# Antibody mutations at the CutA interface

Target, divalent-cation tolerance protein CutA from Opitutae bacterium: MNSKILIGWTTLPSEKEALDLARGMVEDRLAACAQVDGPVQSTFRWKGIVDNAEEWRLVAKFHKDKGKALEQWLSENHPYDEPQWIAVEADLVSASYANWVSEEAGEDND

Starting antibody Fv: VH: EVQLVESGGGLVQPGGSLRLSCAASEFPISNEYMSWVRQAPGKGLEWVSVIIISGTTLYADSVKGRFTISRDNSKNTLYLQMNSLRAEDTGVYYCARRVLRSKIYWGQGTLVTVSS VL: DIQMTQSPSSLSASVGDRVTITCQASQDIGKDLNWYQQKPGKAPKLLIFDATNLETGVPSRFSASGSGTDFTFTISSLQPEDIATYYCHQDYIYPQTFGQGTRLEIK

Here is the predicted structure of the unmutated complex.
């Protein structure tokens, strides 16, 4: 059964930037909820060098129909040129939560 | 707006030393790749050194063993300690900021002249 | 090390002309190439990043294309204020390297 509720992840270089993005995507009704946690220690290869950095993780809950709009919004507002953005569809969501996500981040229904 | 201000350049004799500073504002340098890039008079640009987020340093072969890049995160300042200076080290030295997965920003440069 | 070969070394053109500068990398660098303008006594100014993207505030007469090893920078209609030296720059791996520059003059 398809819940149409997605969970997506990105990381930010500071807590402030993560909180700003979380606020923006909820205010613009692209996500119903966005959580910030961290710091996390990221390990990655970039420009031929393995490095590590302290980052803050942002987790968004959003309706699948907003997925393309949210991805576009992130490309315009994220501080990285090539940010992480990975999302999965939830296999199990309570009916009340799924309704709430659709209500708060769904298309405008007057 | 000015985000990177280099200082400490000047005239020095061959074999001498200088320490360059790059004061950063509006961002913490500890979260960035910070580089030095130089330009000899009338010549092109040459990358000199980088310090990455974890603190690992890399150097161009032409300066390895003579120059040391470092940073003081509490002062938000990047340094280049230049020892055993040679005439070919003469040039304008730029501080450069590389935001992780983003574009590069440059300072205004400081002139180093190595001459007898 | 990745060598960047920039052509031509110098160029004279009239106001309104289309100007083209090329840059060739010694190995595939994807789109990790930038274009800079430098006027005498000034720091390099970023014009194009990631091979094709125009930096904020840069006039639309500037454009660029390419990926891999062959890159092109274009001024569609040359203006007097475009007198400068232009550099390509690979930021794919360290050591980062630059083309030798193209000095642009107005006839």
């Amino acid at each position: 059964m398809n819940s149409k509720i997605l969970i997506g992840w990105t990381t930010l270089p500071s807590e402030k930037e993560a909180l700003d993005l979380a606020r923006g995507m909820v205010e613009d009704r692209l996500a119903a909820c966005a959580q910030v946690d961290g710091p996390v220690q990221s390990t990655f290869r970039w420009k031929g060098i393995v490095d590590n950095a302290e980052e803050w993780r942002l987790v968004a809950k959003f309706h699948k129909d907003k997925g393309k709009a949210l991805e576009q919004w992130l490309s315009e507002n994220h501080p990285y040129d090539e940010p992480q953005w990975i999302a999965v569809e939830a296999d199990l969501v309570s009916a009340s939560y799924a309704n709430w996500v659709s209500e708060e981040a769904g298309e405008d229904n007057d | 707006e000015v985000q990177l201000v280099e200082s400490g350049g000047g005239l020095v004799q061959p074999g001498g030393s200088l320490r360059l500073s790059c004061a950063a504002s509006e961002f913490p340098i500890s979260n960035e790749y910070m580089s030095w890039v130089r330009q000899a008079p009338g010549k092109g640009l040459e990358w000199v050194s980088v310090i990455i987020i974890s603190g690992t340093t890399l150097y161009a072969d032409s300066v390895k063993g003579r120059f040391t890049i470092s940073r003081d995160n509490s002062k938000n300042t990047l340094y280049l300690q230049m020892n055993s200076l040679r005439a070919e080290d003469t040039g304008v030295y730029y501080c450069a900021r590389r935001v992780l997965r983003s574009k590069i920003y440059w300072g205004q440069g400081t002139l180093v002249t190595v001459s007898s | 090390d990745i060598q960047m070969t920039q052509s031509p070394s110098s160029l004279s053109a009239s106001v309104g002309d289309r100007v083209t500068i090329t840059c060739q990398a010694s190995q595939d660098i994807g789109k990790d190439l930038n274009w800079y303008q430098q006027k005498p006594g000034k720091a390099p100014k970023l014009l194009i990043f990631d091979a094709t993207n125009l930096e904020t505030g840069v006039p639309s007469r500037f454009s660029a294309s390419g990926s891999g090893t062959d890159f092109t920078f274009t001024i569609s209609s040359l203006q007097p204020e475009d007198i400068a030296t232009y550099y390509c720059h690979q930021d794919y791996i360290y050591p980062q390297t630059f083309g030798q520059g193209t000095r642009l003059e107005i006839k």

The site on CutA comprises strand residues Phe44, Trp46 and Ile49 through Glu55, with loop residues Pro13, Lys47, Gly48 and Pro79 through Glu82. Numbering is sequential along each chain. All structures and binding effects here are computed predictions, not laboratory measurements. Each mutant is made from, and compared with, the parent: the best design so far.

(1) Heavy-chain Tyr33 rests against target Trp46 and Asp51 and hydrogen-bonds to the latter. What does p.Tyr33Lys do? It gives a poorer predicted binder, and the parent stays. No reliable pose emerges, but a flexible lysine probably cannot replace the ring's packing.

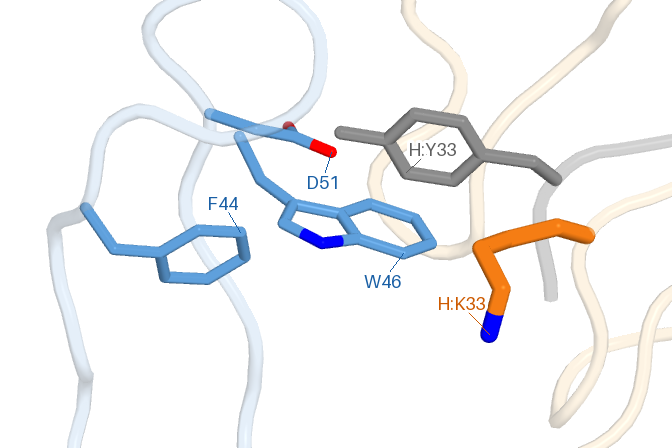
Heavy-chain p.Tyr33Lys laid onto the parent's pose, with the old side chain gray, the new one orange, and target Phe44, Trp46 and Asp51 blue. Here and below, any dashes link polar atoms that lie close in one sampled model; a bond that most other predictions lack is treated as absent in the text.

(2) Heavy-chain Arg101 contacts target Trp46, Tyr80, Asp81 and Glu82. How does p.Arg101Tyr fare? This mutant is a better predicted binder and becomes the parent. Tyr101 lies against target Trp46 and Tyr80 and pairs backbones with Asp81 and Glu82, while heavy-chain Ser102 gains a hydrogen bond to target Asp81. A ring plausibly suits this aromatic patch.

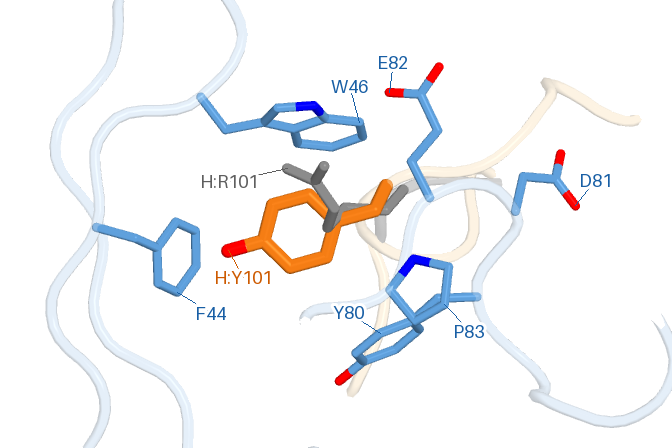
Heavy-chain p.Arg101Tyr beside target Trp46, Tyr80, Asp81 and Glu82.

(3) Heavy-chain Leu58 touches target Ile49, heavy-chain Leu100 meets target Phe44, Trp46 and Tyr80, and light-chain Asp91 salt-bridges to target Lys47. What follows from heavy-chain p.Leu58Tyr and p.Leu100Phe with light-chain p.Asp91Leu? The result is a far poorer predicted binder and is dropped. Its pose is uncertain; crowding or the lost charge pair could be responsible.

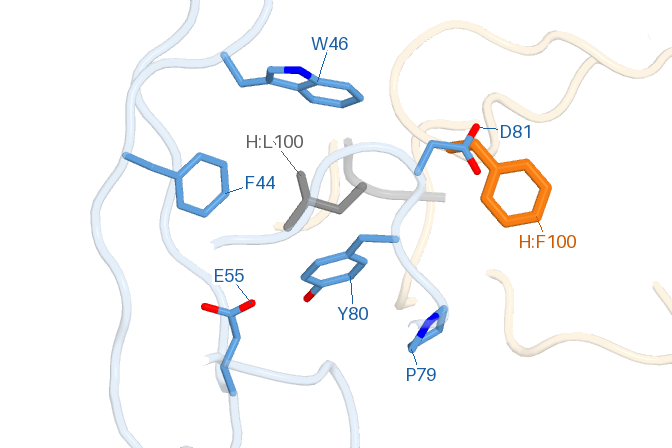
Heavy-chain p.Leu100Phe laid onto the parent's pose, near target Phe44, Trp46 and Tyr80.

(4) Heavy-chain Tyr33 engages target Trp46 and Asp51, heavy-chain Val99 grazes target Trp46, Pro79 and Tyr80, and light-chain Asp32 just reaches target Lys47. What about heavy-chain p.Tyr33Lys and p.Val99Ile with light-chain p.Asp32Gln? A far poorer predicted binder results, so the parent stands. The mutant cannot be placed reliably, though p.Tyr33Lys, unfavorable alone, probably contributes.

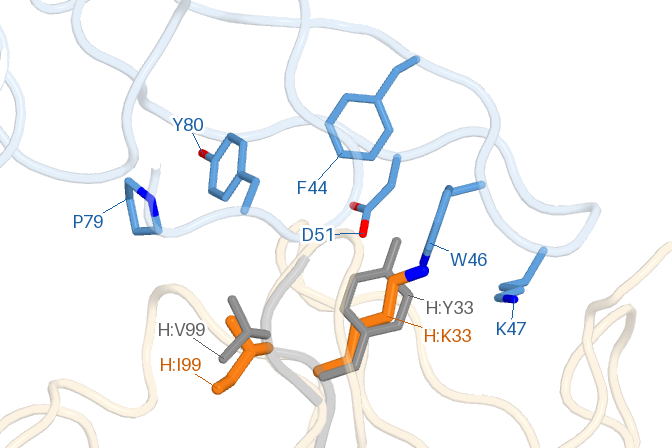
Heavy-chain p.Tyr33Lys and p.Val99Ile with target Trp46, Asp51, Pro79 and Tyr80.

(5) Given that heavy-chain Val99 only brushes target Trp46, Pro79 and Tyr80, does p.Val99Pro matter? It yields a better predicted binder and is carried forward. Pro99 merely skims target Trp46, so the contacts do not explain the gain.

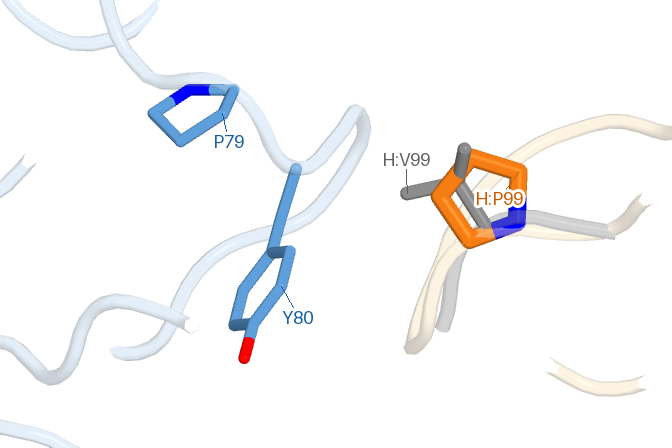
Heavy-chain p.Val99Pro near target Pro79 and Tyr80.

(6) Heavy-chain Leu100 sits against target Phe44, Trp46 and Tyr80. How does p.Leu100Arg compare? It is a poorer predicted binder and is set aside. On the target, the arginine keeps Phe44, reaches Pro13, salt-bridges to Glu55 and hydrogen-bonds to Tyr80, but leaves Trp46. Light-chain Ile93 also loses target Lys47. The polar gains apparently do not repay the loss of a hydrophobic fit.

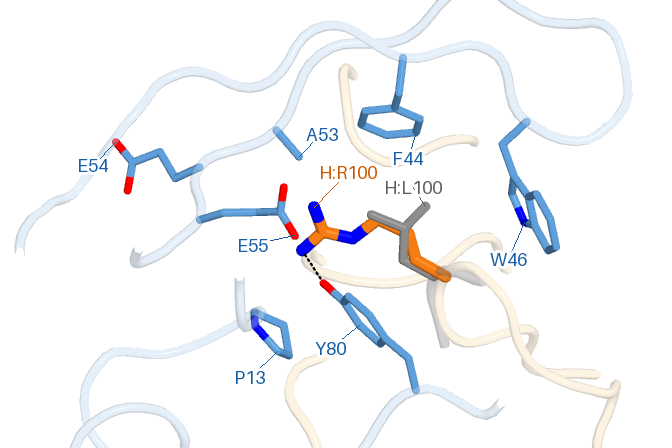
Heavy-chain p.Leu100Arg among target Pro13, Phe44, Trp46, Glu55 and Tyr80.

(7) Heavy-chain Asn31 grazes target Pro13. Heavy-chain Leu100 and Tyr101 both meet target Phe44, Trp46 and Tyr80, and Tyr101 pairs backbones with target Asp81 and Glu82. What do p.Asn31His, p.Leu100Phe and p.Tyr101Asp do together? They make a far poorer predicted binder, and none is kept. His31 settles against target Pro13, Phe100 loses target Tyr80, and Asp101 gives up the aromatic patch and backbone pairing. Neighboring hydrogen bonds to target Asp81 also disappear. Repulsion between Asp101 and target Glu82 may contribute, but no mutation is isolated.

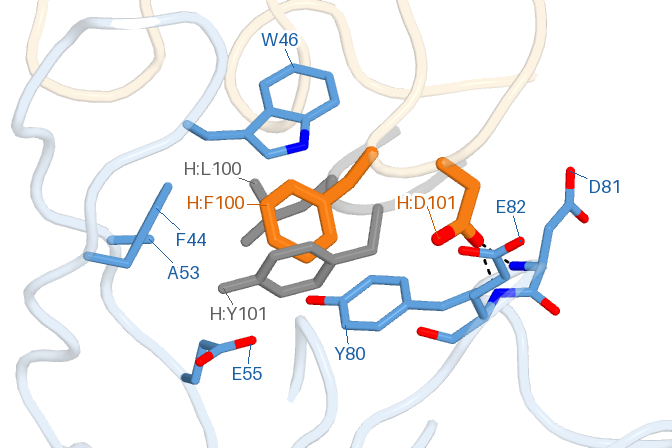
Heavy-chain p.Tyr101Asp and p.Leu100Phe with target Phe44, Trp46, Tyr80 and Glu82.

(8) Heavy-chain Pro99 has only marginal contact with target Trp46. What happens with p.Pro99Arg? Predicted binding is about the same, and proline stays. Arg99 touches target Pro13 and salt-bridges to target Glu17, suggesting that very different residues can serve here.

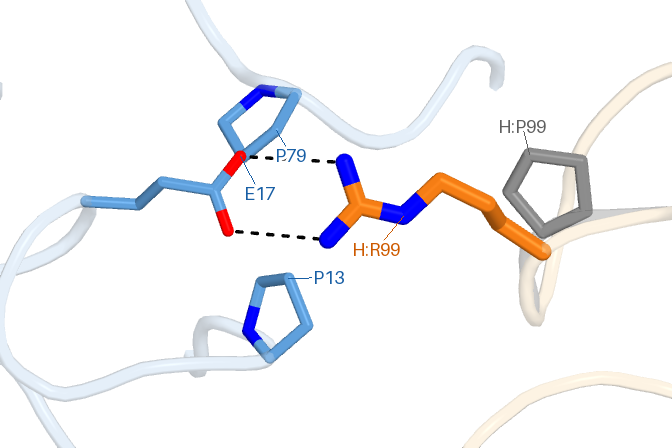
Heavy-chain p.Pro99Arg near target Pro13, Glu17 and Pro79.

(9) Heavy-chain Arg98 leans on target Trp46, close to the like charge of target Lys47. Does p.Arg98Gln change anything? The mutant is a comparable predicted binder, so arginine remains. Gln98 scarcely reaches either residue; reduced repulsion may offset the lost packing.

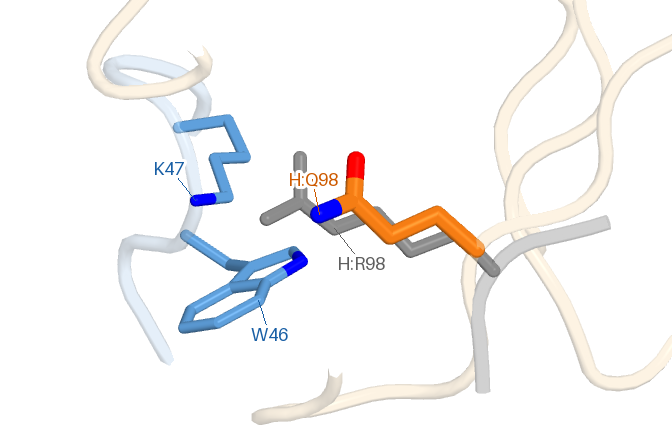
Heavy-chain p.Arg98Gln beside target Trp46 and Lys47.

(10) Heavy-chain Tyr33 contacts target Trp46 and hydrogen-bonds to target Asp51. What is the effect of p.Tyr33Phe? It produces a poorer predicted binder and is not retained. Phe33 keeps target Trp46 but loses Asp51. Elsewhere, heavy-chain Lys103 gains a salt bridge to target Asp81, and light-chain Ile93 leaves target Lys47. The missing hydroxyl is the likely cost.

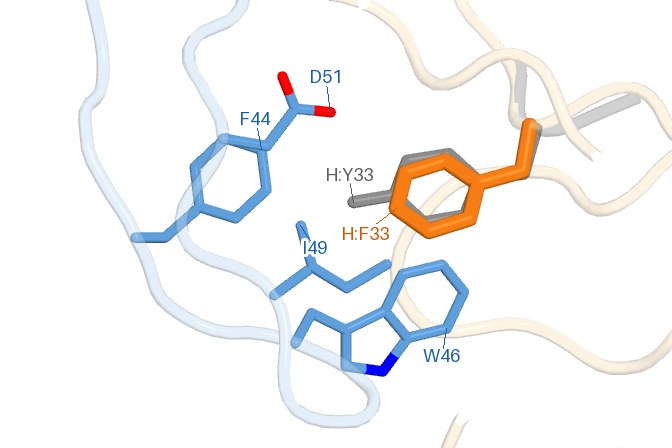
Heavy-chain p.Tyr33Phe with target Phe44, Trp46, Ile49 and Asp51.

(11) Light-chain Tyr92 skims target Lys47 and Gly48. Where does p.Tyr92Trp rank? As a predicted binder it is roughly level with the parent, which stays. Trp92 touches the same residues just as lightly, so its larger ring seems to go unused.

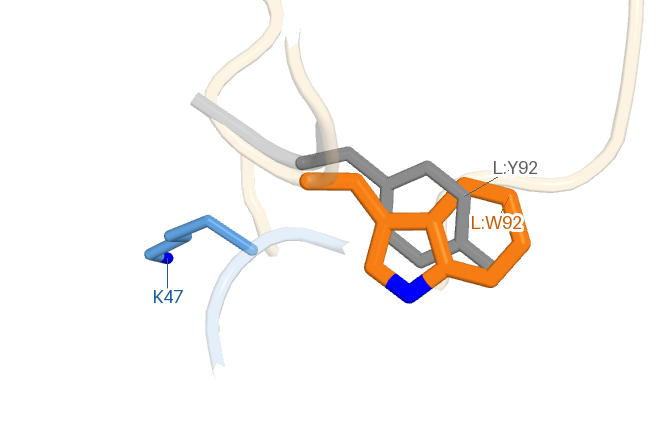
Light-chain p.Tyr92Trp near target Lys47.

(12) Heavy-chain Asn31 makes glancing contact with target Pro13. What comes of p.Asn31Ser? Predicted binding hardly moves, and the parent is kept. Ser31 has no consistent target contact, suggesting that this position contributes little.

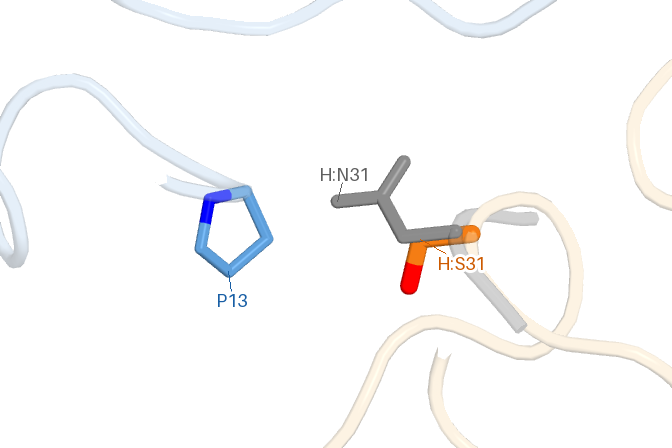
Heavy-chain p.Asn31Ser near target Pro13.

(13) In the heavy chain, Tyr33 meets target Trp46 and Asp51, Leu100 meets target Phe44, Trp46 and Tyr80, and the Lys103 backbone hydrogen-bonds to target Asp81. How do p.Tyr33Trp, p.Leu100Ile and p.Lys103Arg fare together? They give a better predicted binder, which becomes the parent. Trp33 spans target Trp46, Lys47 and Ile49 and still hydrogen-bonds to Asp51. Ile100 keeps the aromatic contacts, and Arg103 adds a salt bridge to target Asp81. Target Lys47 gains contact with heavy-chain Arg98 but loses light-chain Ile93 and its salt bridge to light-chain Asp91. Broader packing and the new charge pair may both help, though their effects cannot be separated.

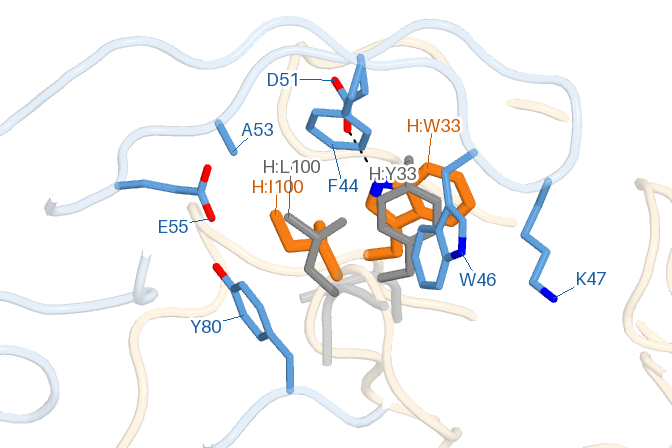
Heavy-chain p.Leu100Ile and p.Tyr33Trp among target Phe44, Trp46, Lys47, Asp51 and Tyr80.

(14) Heavy-chain Ser54 hydrogen-bonds to target Asp51, heavy-chain Tyr101 engages the target's aromatic patch, Asp81 and Glu82, and light-chain Tyr94 covers target Lys47 and Ile49. What results from heavy-chain p.Ser54Arg and p.Tyr101Glu with light-chain p.Tyr94Ile? This mutant is a far poorer predicted binder and is discarded. Arg54 trades a side-chain bond to target Asp51 for one to the target's Val50 backbone. Glu101 loses target Phe44 and Glu82, Ile94 loses target Lys47, and nearby contacts also lapse. An acid beside an acidic loop is a plausible, though not isolated, cause.

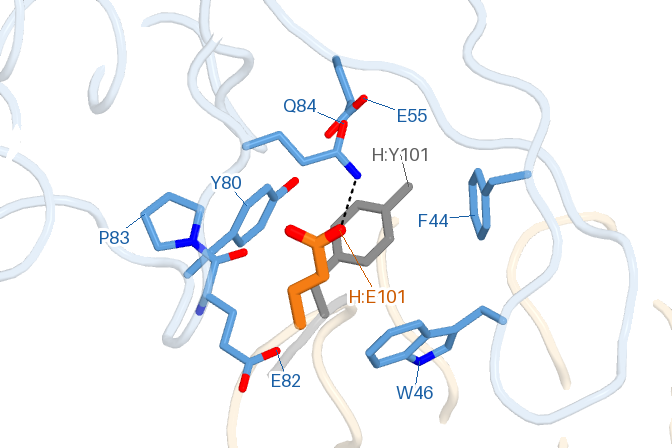
Heavy-chain p.Tyr101Glu with target Phe44, Trp46, Tyr80 and Glu82.

(15) Heavy-chain Ile53 touches target Ala53, and its backbone hydrogen-bonds to target Asp51. What does p.Ile53Tyr bring? The outcome is a poorer predicted binder, leaving the parent in place. Tyr53 keeps both contacts and bonds to the backbone of target Glu54. Heavy-chain Trp33 gains packing against target Asp51, but heavy-chain Ile100 loses target Trp46, so the bulkier residue may shift the fit.

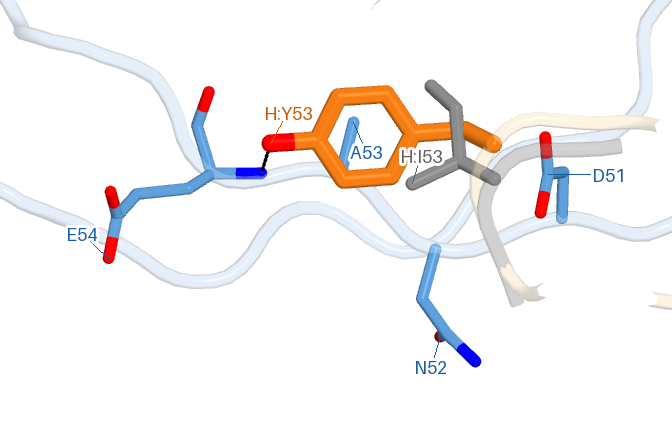
Heavy-chain p.Ile53Tyr along target Asp51, Asn52, Ala53 and Glu54.

The best design overall is mutant 13, a far better predicted binder than the start, with a confidently modelled interface. It carries heavy-chain p.Tyr33Trp, p.Val99Pro, p.Leu100Ile, p.Arg101Tyr and p.Lys103Arg.

Its sequence: VH: EVQLVESGGGLVQPGGSLRLSCAASEFPISNEWMSWVRQAPGKGLEWVSVIIISGTTLYADSVKGRFTISRDNSKNTLYLQMNSLRAEDTGVYYCARRPIYSRIYWGQGTLVTVSS VL: DIQMTQSPSSLSASVGDRVTITCQASQDIGKDLNWYQQKPGKAPKLLIFDATNLETGVPSRFSASGSGTDFTFTISSLQPEDIATYYCHQDYIYPQTFGQGTRLEIK

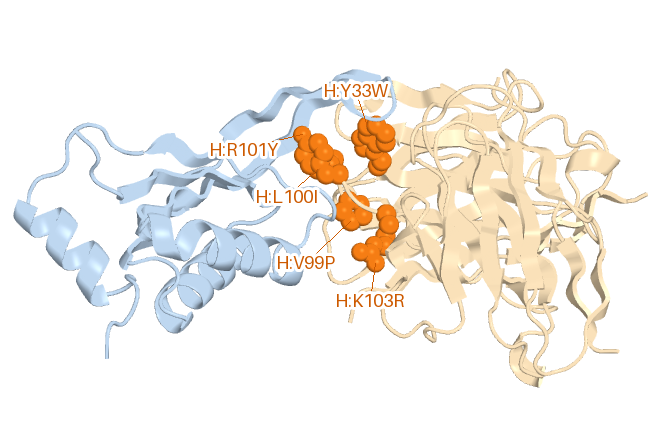
The whole final complex, with the target pale blue, the antibody pale orange and side chains that differ from the start as orange spheres.

The predictions favor covering target Phe44, Trp46 and Tyr80 with an aliphatic residue at heavy-chain 100 and tyrosine at heavy-chain 101, whose backbone pairs with target Asp81 and Glu82. Heavy-chain 33 does best with a ring that can donate a hydrogen bond to target Asp51. Heavy-chain 99 prefers proline to valine, with arginine about as good as proline, while arginine at heavy-chain 103 is supported only in combination. Heavy-chain Ile52, Ile53 and Ser54 hold the strand around target Asp51, and light-chain Asp32, Asp91 and Tyr94 surround target Lys47.

The predictions disfavor lysine or phenylalanine at heavy-chain 33, arginine at heavy-chain 100 and tyrosine at heavy-chain 53. Combined mutants also cast doubt on acids at heavy-chain 101 and phenylalanine at heavy-chain 100. An extra polar bond appears to be a poor trade when it costs packing against the target's aromatic patch.